# Reading a Nanobody Interface on Ribosomal Protein bS16

The target is small ribosomal subunit protein bS16 from Pseudomonadota.

Target sequence: MAVKIRLARSGGRKKLPFYSVVAADSRMPRDGRFLEKLGYYNPTESFGAQRINLDAEAITKWLEKGAQPSETLQKIFIKEGIGSKKQIAKWTKSIEAKGAIAKAKKEAEEAKKAAEAAAEAAE

Starting nanobody, numbered sequentially along the chain shown: QVQLQESGGGLVQAGGSLTLSCAVSGLTFRVADYGWFRQAPGKEREFVAAIRRNGGETYYTDSVKGRFTISRDNAKNTVFLQMNSLKPEDTAVYYCAANNIIGPLTDDWEAYFRYWGQGTQVTVSS

Computed backbone of the complex, before any changes:
């Protein structure tokens, strides 16, 4: 059974949805049933004290069983110190690699625009 | 059934040193934050020190900075408070505390911690 740890919309209004953190079978629909609720993460400031509540014990037990957190939760877990040293290193490396690719694409596009502007000005 | 068992308290002369220990069971030790609090006779319990999960960031109340050191040993499931240059004002019952639920950061350290030990008496004679 492949288990994912992910955000699940569990309430709120259209403009201010409420998200739970859940362990779910990866074969189930995103809005389907989940295996365990692990807390919530709602970074919008209007949630106040309800912005974050994460059961580190329960999350750790799922991670030890091989559950795969979404990238959003990987970032949160790195920040909050949830996960083994090996897991945190793996997630950090993957996130940094994706950021380096995005940065290189952005720099290449800006260099292309600058070269086009310089060529146009020379005419 | 989370248990926090403090030990190492006792009578010590001013200027002396003492190491408190807190044995932790009933939760996964490495994923929790730990703290030490103290309560002097007739006073409110006050924050002394905290140590975070993973990474080991430490926090201290101003009156103990430079004299007290909080540490943790994940292999022994034990939290320590090394107390040096002790003063009569450090006389109190010292409590170990734990939290394995991540919530919003706050400056209310007592509300941050969810599990508490029974306390150990530290008496510093002048």
């Amino acid at each position: 059974m492949a288990v994912k740890i992910r955000l699940a919309r569990s309430g709120g209004r259209k403009k201010l949805p409420f998200y739970s953190v859940v362990a779910a079978d990866s074969r189930m629909p995103r809005d389907g049933r989940f295996l365990e609720k692990l807390g919530y993460y709602n970074p919008t400031e209007s949630f106040g004290a309800q912005r974050i509540n994460l059961d580190a014990e329960a999350i750790t037990k799922w991670l030890e069983k091989g559950a795969q957190p979404s990238e959003t939760l990987q970032k949160i877990f790195i920040k909050e110190g949830i996960g083994s040293k090996k897991q945190i290193a793996k997630w950090t490396k993957s996130i940094e690699a994706k950021g380096a690719i995005a940065k290189a694409k952005k720099e290449a596009e800006e260099a292309k625009k600058a070269a086009e502007a310089a060529a146009e000005a020379a005419e | 059934q989370v248990q926090l068992q403090e030990s190492g308290g006792g009578l010590v002369q001013a200027g002396g040193s003492l190491t408190l220990s807190c044995a932790v069971s009933g939760l996964t030790f490495r994923v929790a934050d730990y703290g030490w609090f103290r309560q002097a006779p007739g006073k409110e319990r006050e924050f002394v020190a905290a140590i975070r999960r993973n990474g080991g960031e430490t926090y201290y109340t101003d009156s103990v900075k430079g004299r007290f050191t909080i540490s943790r040993d994940n292999a022994k499931n034990t939290v320590f408070l090394q107390m040096n240059s002790l003063k009569p004002e450090d006389t109190a019952v010292y409590y170990c505390a734990a939290n394995n639920i991540i919530g919003p950061l706050t400056d209310d350290w007592e509300a941050y911690f969810r599990y508490w030990g029974q306390g150990t008496q530290v008496t510093v004679s002048s």

Every structure and every outcome below is computed by a model; none has been measured.

## CDR2 and CDR3 beside G81 and the I52–D55 strand

If the N54L variant were made, with the mutation in CDR2 of the starting design, would it lose grip on the target?

Prediction: Yes, its grip would loosen. In the starting design, which is the first working design, the binder's N54 packs against the target's G81. With L54 the model finds no placement it trusts, so no new contact can be read. Leucine gives up asparagine's polar group for a greasy side chain, which may suit this spot poorly. The working design keeps N54.

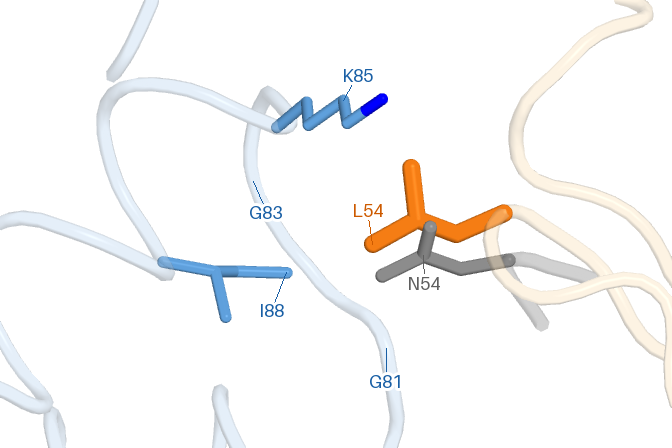
Close-up of N54L, with the old side chain in gray, the new one in orange and target residues G81, G83, K85 and I88 in blue. Here and below, any dashes link polar atoms that lie close in one sampled model; a bond that most other predictions lack is treated as absent in the text.

Quick sanity check on I102F, in the binder's CDR3: gain, loss, or wash?

Prediction: Loss, and a large one. I102 nestles among the target's I52, L54, E80 and I82, and its backbone hydrogen-bonds to the backbone of L54. The phenylalanine variant has no reliable modelled pose. Both side chains are greasy, so the likelier problem is size: the aromatic ring is bulkier than isoleucine. I102 stays.

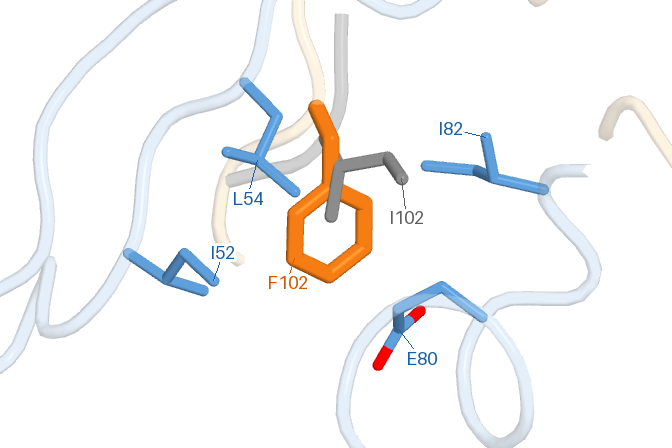
Close-up of I102F beside target residues I52, L54, E80 and I82.

What does I101R, one position earlier in CDR3, do to binding?

Prediction: It strengthens binding. I101 only packs against the target's D55. R101 forms a salt bridge with D55, hydrogen-bonds to N53, and packs along N53, L54 and D55. Elsewhere, the binder's T28 and V31 now pack on E57, while R53 loses a hydrogen bond to the backbone of E80. A positive charge facing an acidic residue plausibly explains the gain. R101 joins the working design.

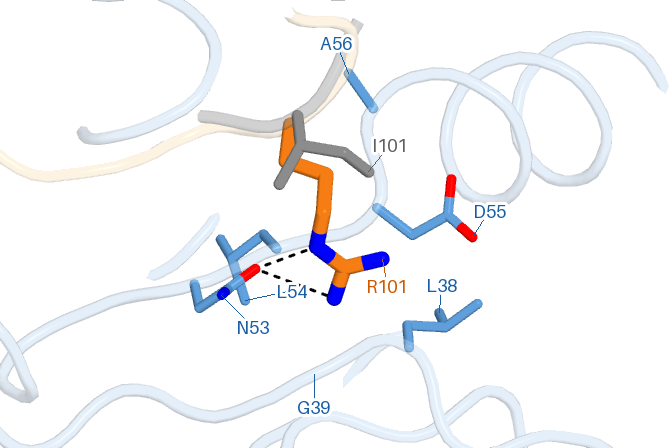
Close-up of I101R with target residues L38, G39, N53, L54, D55 and A56.

## All three loops, across E57, L54 and E80

Say whether L27F in CDR1, N54D in CDR2, and I102A and G103D in CDR3, made together, raise binding.

Prediction: They don't; they lower it, by a lot. In the working design, L27 grazes the target's E57 and G103 grazes I52. N54 hydrogen-bonds to the backbone of K79 and packs on E80 and G81, while I102 fills its place by I52, L54 and E80. None of the new side chains has a trustworthy pose. Alanine gives I102's greasy neighbors less to pack against, and aspartate puts a negative charge near E80; either could hurt, but the variant cannot separate them. All four mutations are dropped.

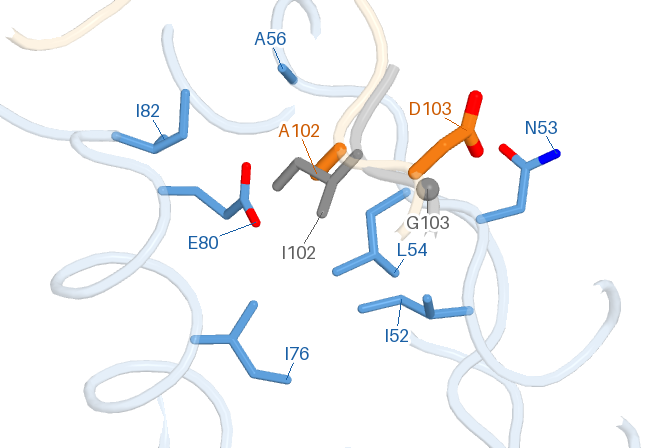
Close-up of I102A and G103D, laid onto the earlier design's pose, with target residues I52, N53, L54, A56, I76, E80 and I82.

If a variant carried R30L in CDR1, R52V in CDR2, and I102L and G103A in CDR3, would it lose grip on the target?

Prediction: Yes, its grip would loosen greatly. R30 and R52 make salt bridges with the target's E64 and E80, and neither leucine nor valine can replace a charge. I102 and G103 also change, and the model trusts no placement for the result. Losing the two positive charges is a reasonable suspect, not an isolated cause. The working design is unchanged.

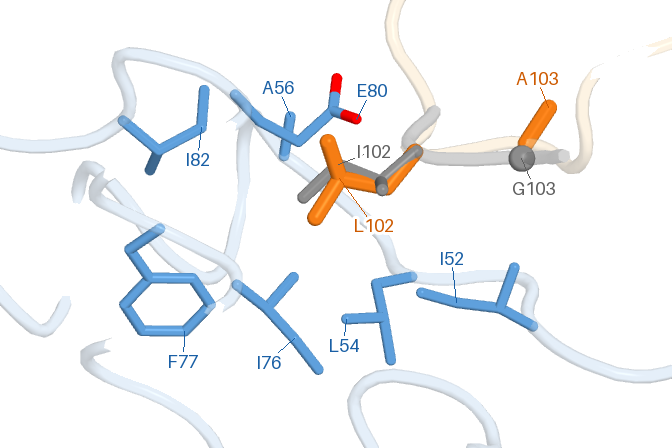
Close-up of I102L and G103A, laid onto the earlier design's pose, with target residues I52, L54, A56, I76, F77, E80 and I82.

Quick sanity check on V31R in CDR1, R53W and N54H in CDR2, and P104M in CDR3, taken together: gain, loss, or wash?

Prediction: Loss, again large. Before the change, V31 packs on the target's E57 and T60, R53 pairs with E80 and rests on I82, N54 reaches K79, E80 and G81, and P104 packs on A49 and I52. Afterward no pose is dependable. Tryptophan cannot keep R53's salt bridge, which may contribute, but the mutations arrive together and share the blame. None is carried forward.

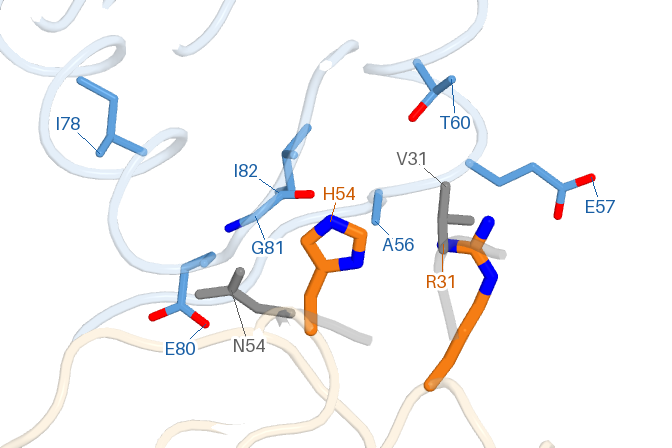
Close-up of N54H and V31R with target residues A56, E57, T60, I78, E80, G81 and I82.

What does I102Y, a single mutation in CDR3, do to binding?

Prediction: It weakens binding severely. I102 packs on the target's I52, L54 and E80 and keeps its backbone pairing with L54. Tyrosine leaves the model without a credible pose. Like phenylalanine, tyrosine is larger than isoleucine, so crowding is a fair inference; it also brings a polar hydroxyl to a largely greasy site. Isoleucine remains in the working design.

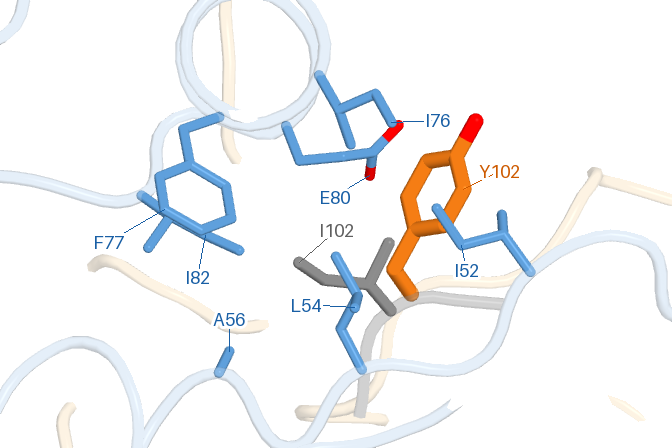
Close-up of I102Y with target residues I52, L54, A56, I76, F77, E80 and I82.

## CDR3 and CDR1, around N53 and E57

Say whether G103R, in CDR3, raises binding.

Prediction: It does. G103 has no side chain to offer and merely grazes the target's I52. R103 packs against N53, although V31 gives up its packing on E57. The likely benefit is simply reach: a long side chain covers a surface that glycine leaves bare. R103 enters the working design alongside R101.

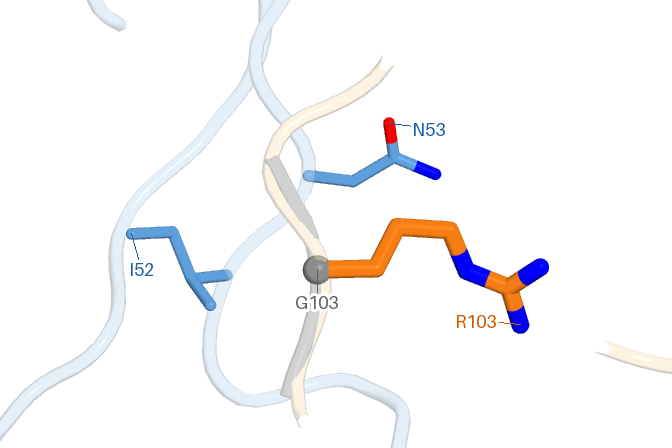
Close-up of G103R with target residues I52 and N53.

If the T28N variant were made, in CDR1, would it lose grip on the target?

Prediction: No, its grip stays about the same. T28 meets the target's E57 through both its backbone and its side chain. N28 keeps the backbone hydrogen bond and trades the side-chain one for packing on E57. Around it, V31, R53 and I102 gain packing on E57, I82 and F77, while N54 loses its contacts with K79 and E80. These gains and losses may offset each other. The working design keeps T28.

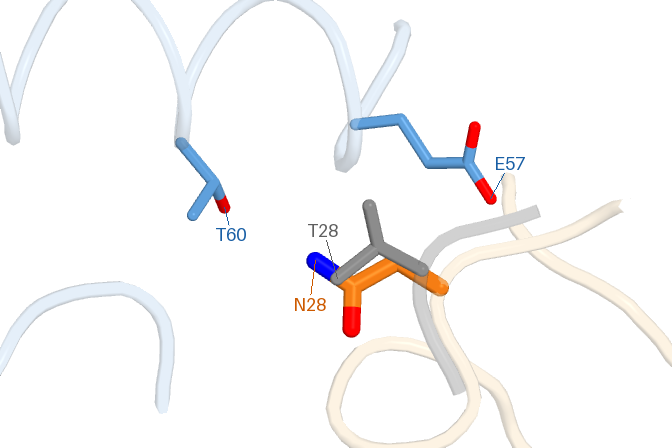
Close-up of T28N with target residues E57 and T60.

Quick sanity check on T28N in CDR1 combined with R101H, R103T and P104L in CDR3: gain, loss, or wash?

Prediction: Gain. H101 gives up the salt bridge with the target's D55 but keeps the hydrogen bond to N53 and the packing on L54 and D55. T103 still packs on N53, and L104 rests on R51 alone, where P104 also touched A49 and I52. N28 holds E57 as before, and the binder's N100 newly hydrogen-bonds to E57. T28N alone was predicted flat, so the improvement probably needs the CDR3 mutations, though which of them matters is unresolved. All four enter the working design.

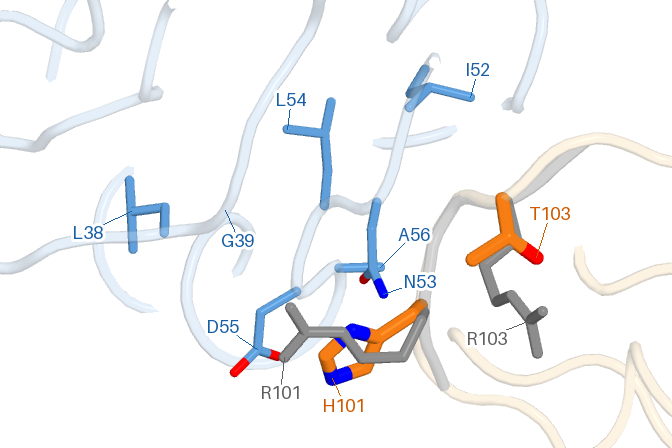
Close-up of R101H and R103T with target residues L38, G39, I52, N53, L54, D55 and A56.

What does V31L, in CDR1, do to binding?

Prediction: It weakens binding, by a wide margin. V31 packs on the target's E57, T60 and I82. L31 shifts to A56, E57 and T60, losing I82. The disturbance spreads: N100 loses its hydrogen bonds to A56 and E57, and I102 loses its packing on I52. Leucine is only slightly larger than valine, yet that extra bulk may be enough to unsettle the neighboring CDR3. V31 stays.

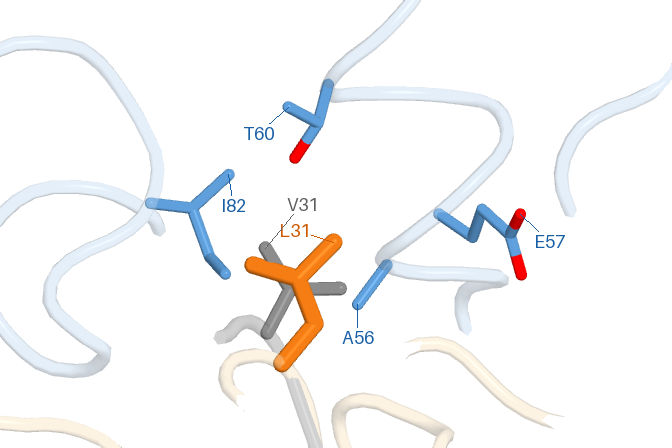
Close-up of V31L with target residues A56, E57, T60 and I82.

Say whether T103Q, in CDR3, raises binding.

Prediction: It doesn't; binding is flat. T103 packs on the target's N53, and Q103 does the same. Both side chains are polar and uncharged, so the longer glutamine seems to add nothing the model values. The working design keeps T103.

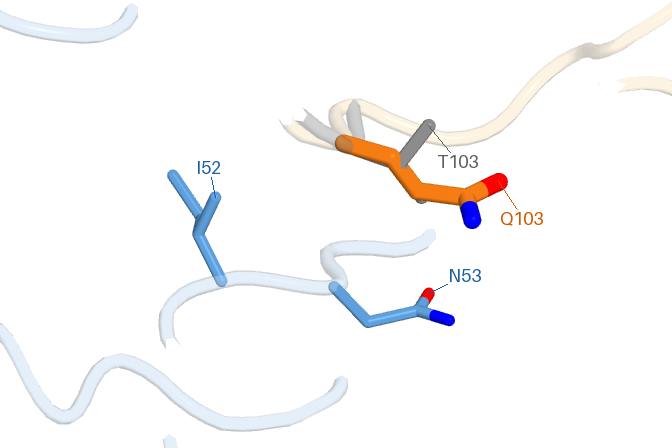
Close-up of T103Q with target residues I52 and N53.

## CDR2, along E80

If the R52K variant were made, would it lose grip on the target?

Prediction: No, its grip stays about the same. R52 forms a salt bridge with the target's E80, whereas K52 only skims it. Lysine preserves the positive charge, which may be why the weaker contact costs little. R52 stays in the working design.

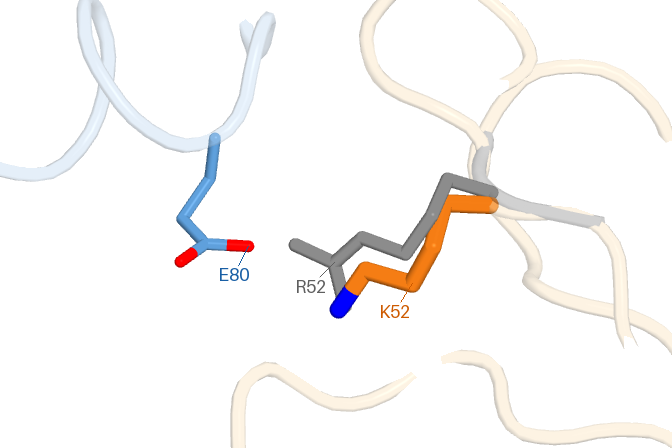
Close-up of R52K with target residue E80.

Quick sanity check on N54T: gain, loss, or wash?

Prediction: Wash. In the current working design N54 has only light contact with the target's K79, E80 and G81, and T54 packs on E80 instead. Threonine is still polar, unlike the leucine tried here earlier, which may help explain why it is tolerated. N54 is retained.

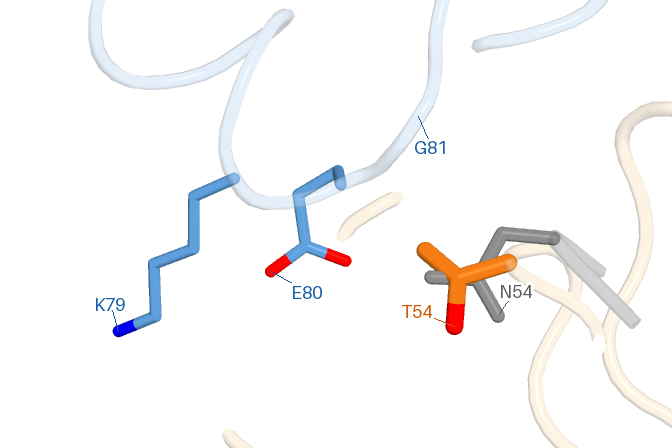
Close-up of N54T with target residues K79, E80 and G81.

## CDR3, with the CDR1 contact at E57

What does a variant with N28L in CDR1 and H101Q, I102M and L104N in CDR3 do to binding?

Prediction: It weakens binding strongly. Yet many contacts survive. L28 still holds the target's E57, Q101 keeps its hydrogen bond to N53 but not its packing on L54, and N104 swaps packing on R51 for a hydrogen bond to the backbone of I52. M102 keeps the backbone pairing with L54 and touches A56, I59 and I82, but leaves I52 and I76. N100 loses its hydrogen bond to E57. The contacts don't fully explain so large a drop, and no single mutation can be blamed. The working design stands.

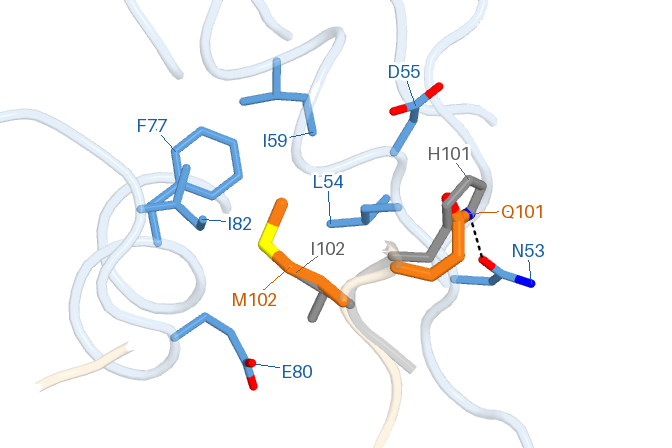
Close-up of I102M and H101Q with target residues N53, L54, D55, I59, F77, E80 and I82.

Say whether R114I, near the far end of CDR3, raises binding.

Prediction: It doesn't; binding is flat. R114 just brushes the target's N53, and I114 makes no lasting contact. A side chain that contributes so little has little to lose, whatever its charge. R114 is kept.

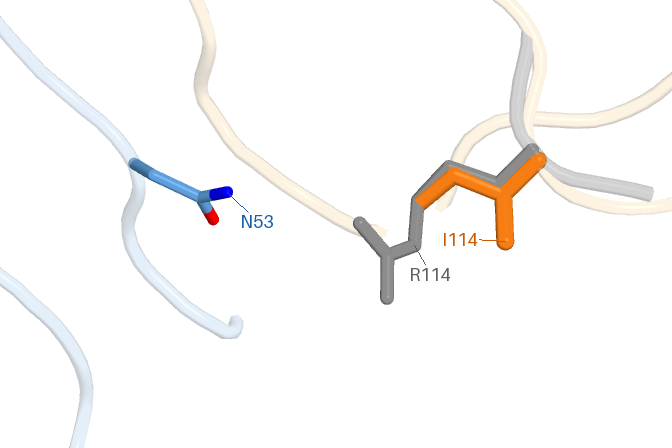
Close-up of R114I with target residue N53.

If the T103S variant were made, would it lose grip on the target?

Prediction: No, its grip stays about the same. T103 packs on the target's N53, while the smaller S103 only glances off I52. That packing therefore appears to matter little in this design. T103 remains.

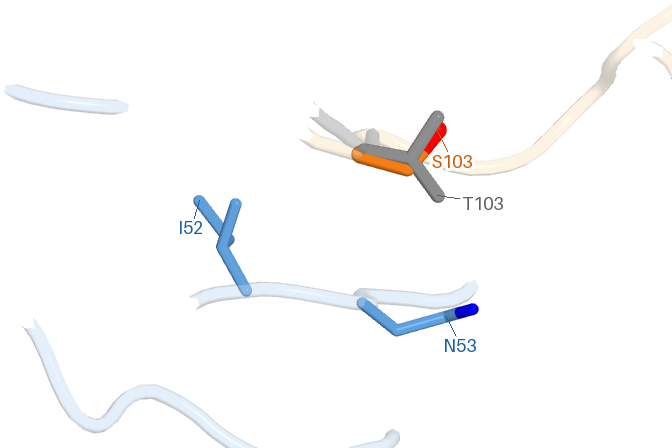
Close-up of T103S with target residues I52 and N53.

## The whole interface

The best design overall carries T28N, I101H, G103T and P104L relative to the start, and its predicted binding is far stronger.

Final nanobody: QVQLQESGGGLVQAGGSLTLSCAVSGLNFRVADYGWFRQAPGKEREFVAAIRRNGGETYYTDSVKGRFTISRDNAKNTVFLQMNSLKPEDTAVYYCAANNHITLLTDDWEAYFRYWGQGTQVTVSS

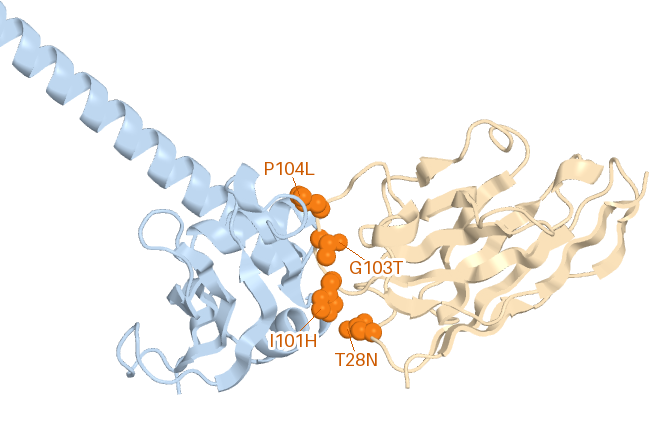
The whole final complex, with the target in pale blue, the binder in pale orange and the side chains that differ from the start as orange spheres.

## What this target wants from a binder

The predictions favor a compact, greasy anchor at 102, set among the target's I52, L54, I76, F77 and E80. Isoleucine is the choice to keep: phenylalanine and tyrosine each fail badly alone, while alanine, leucine and methionine appear only in losing combinations. Valine at 31 looks similarly exacting, since leucine alone costs a great deal.

Along E80, the predictions favor positive charge. At 52, lysine performs about as well as arginine; valine was tried only within a losing group. R53 also pairs with E80, but its one replacement, tryptophan, came with other mutations. At 54, asparagine or threonine serves, and leucine is best avoided.

Facing N53 and D55, position 101 favors a polar side chain that can hydrogen-bond. Arginine helps by itself and histidine works within a winning set, so a salt bridge to D55 is not essential. Position 103 is forgiving: arginine improves on glycine, and threonine, glutamine and serine come out level in the later design. At 104, leucine belongs to the winning set, but its own share is unknown.

At 28, threonine and asparagine are interchangeable when tested alone, and both keep the backbone hydrogen bond to E57. N100 was never varied; its ties to A56 and E57 suggest leaving it alone. Position 114 offers little leverage.

The broad lesson is to protect the snug center, keep positive charge near E80, and explore the polar rim around N53, treating each as a prediction until binding is measured.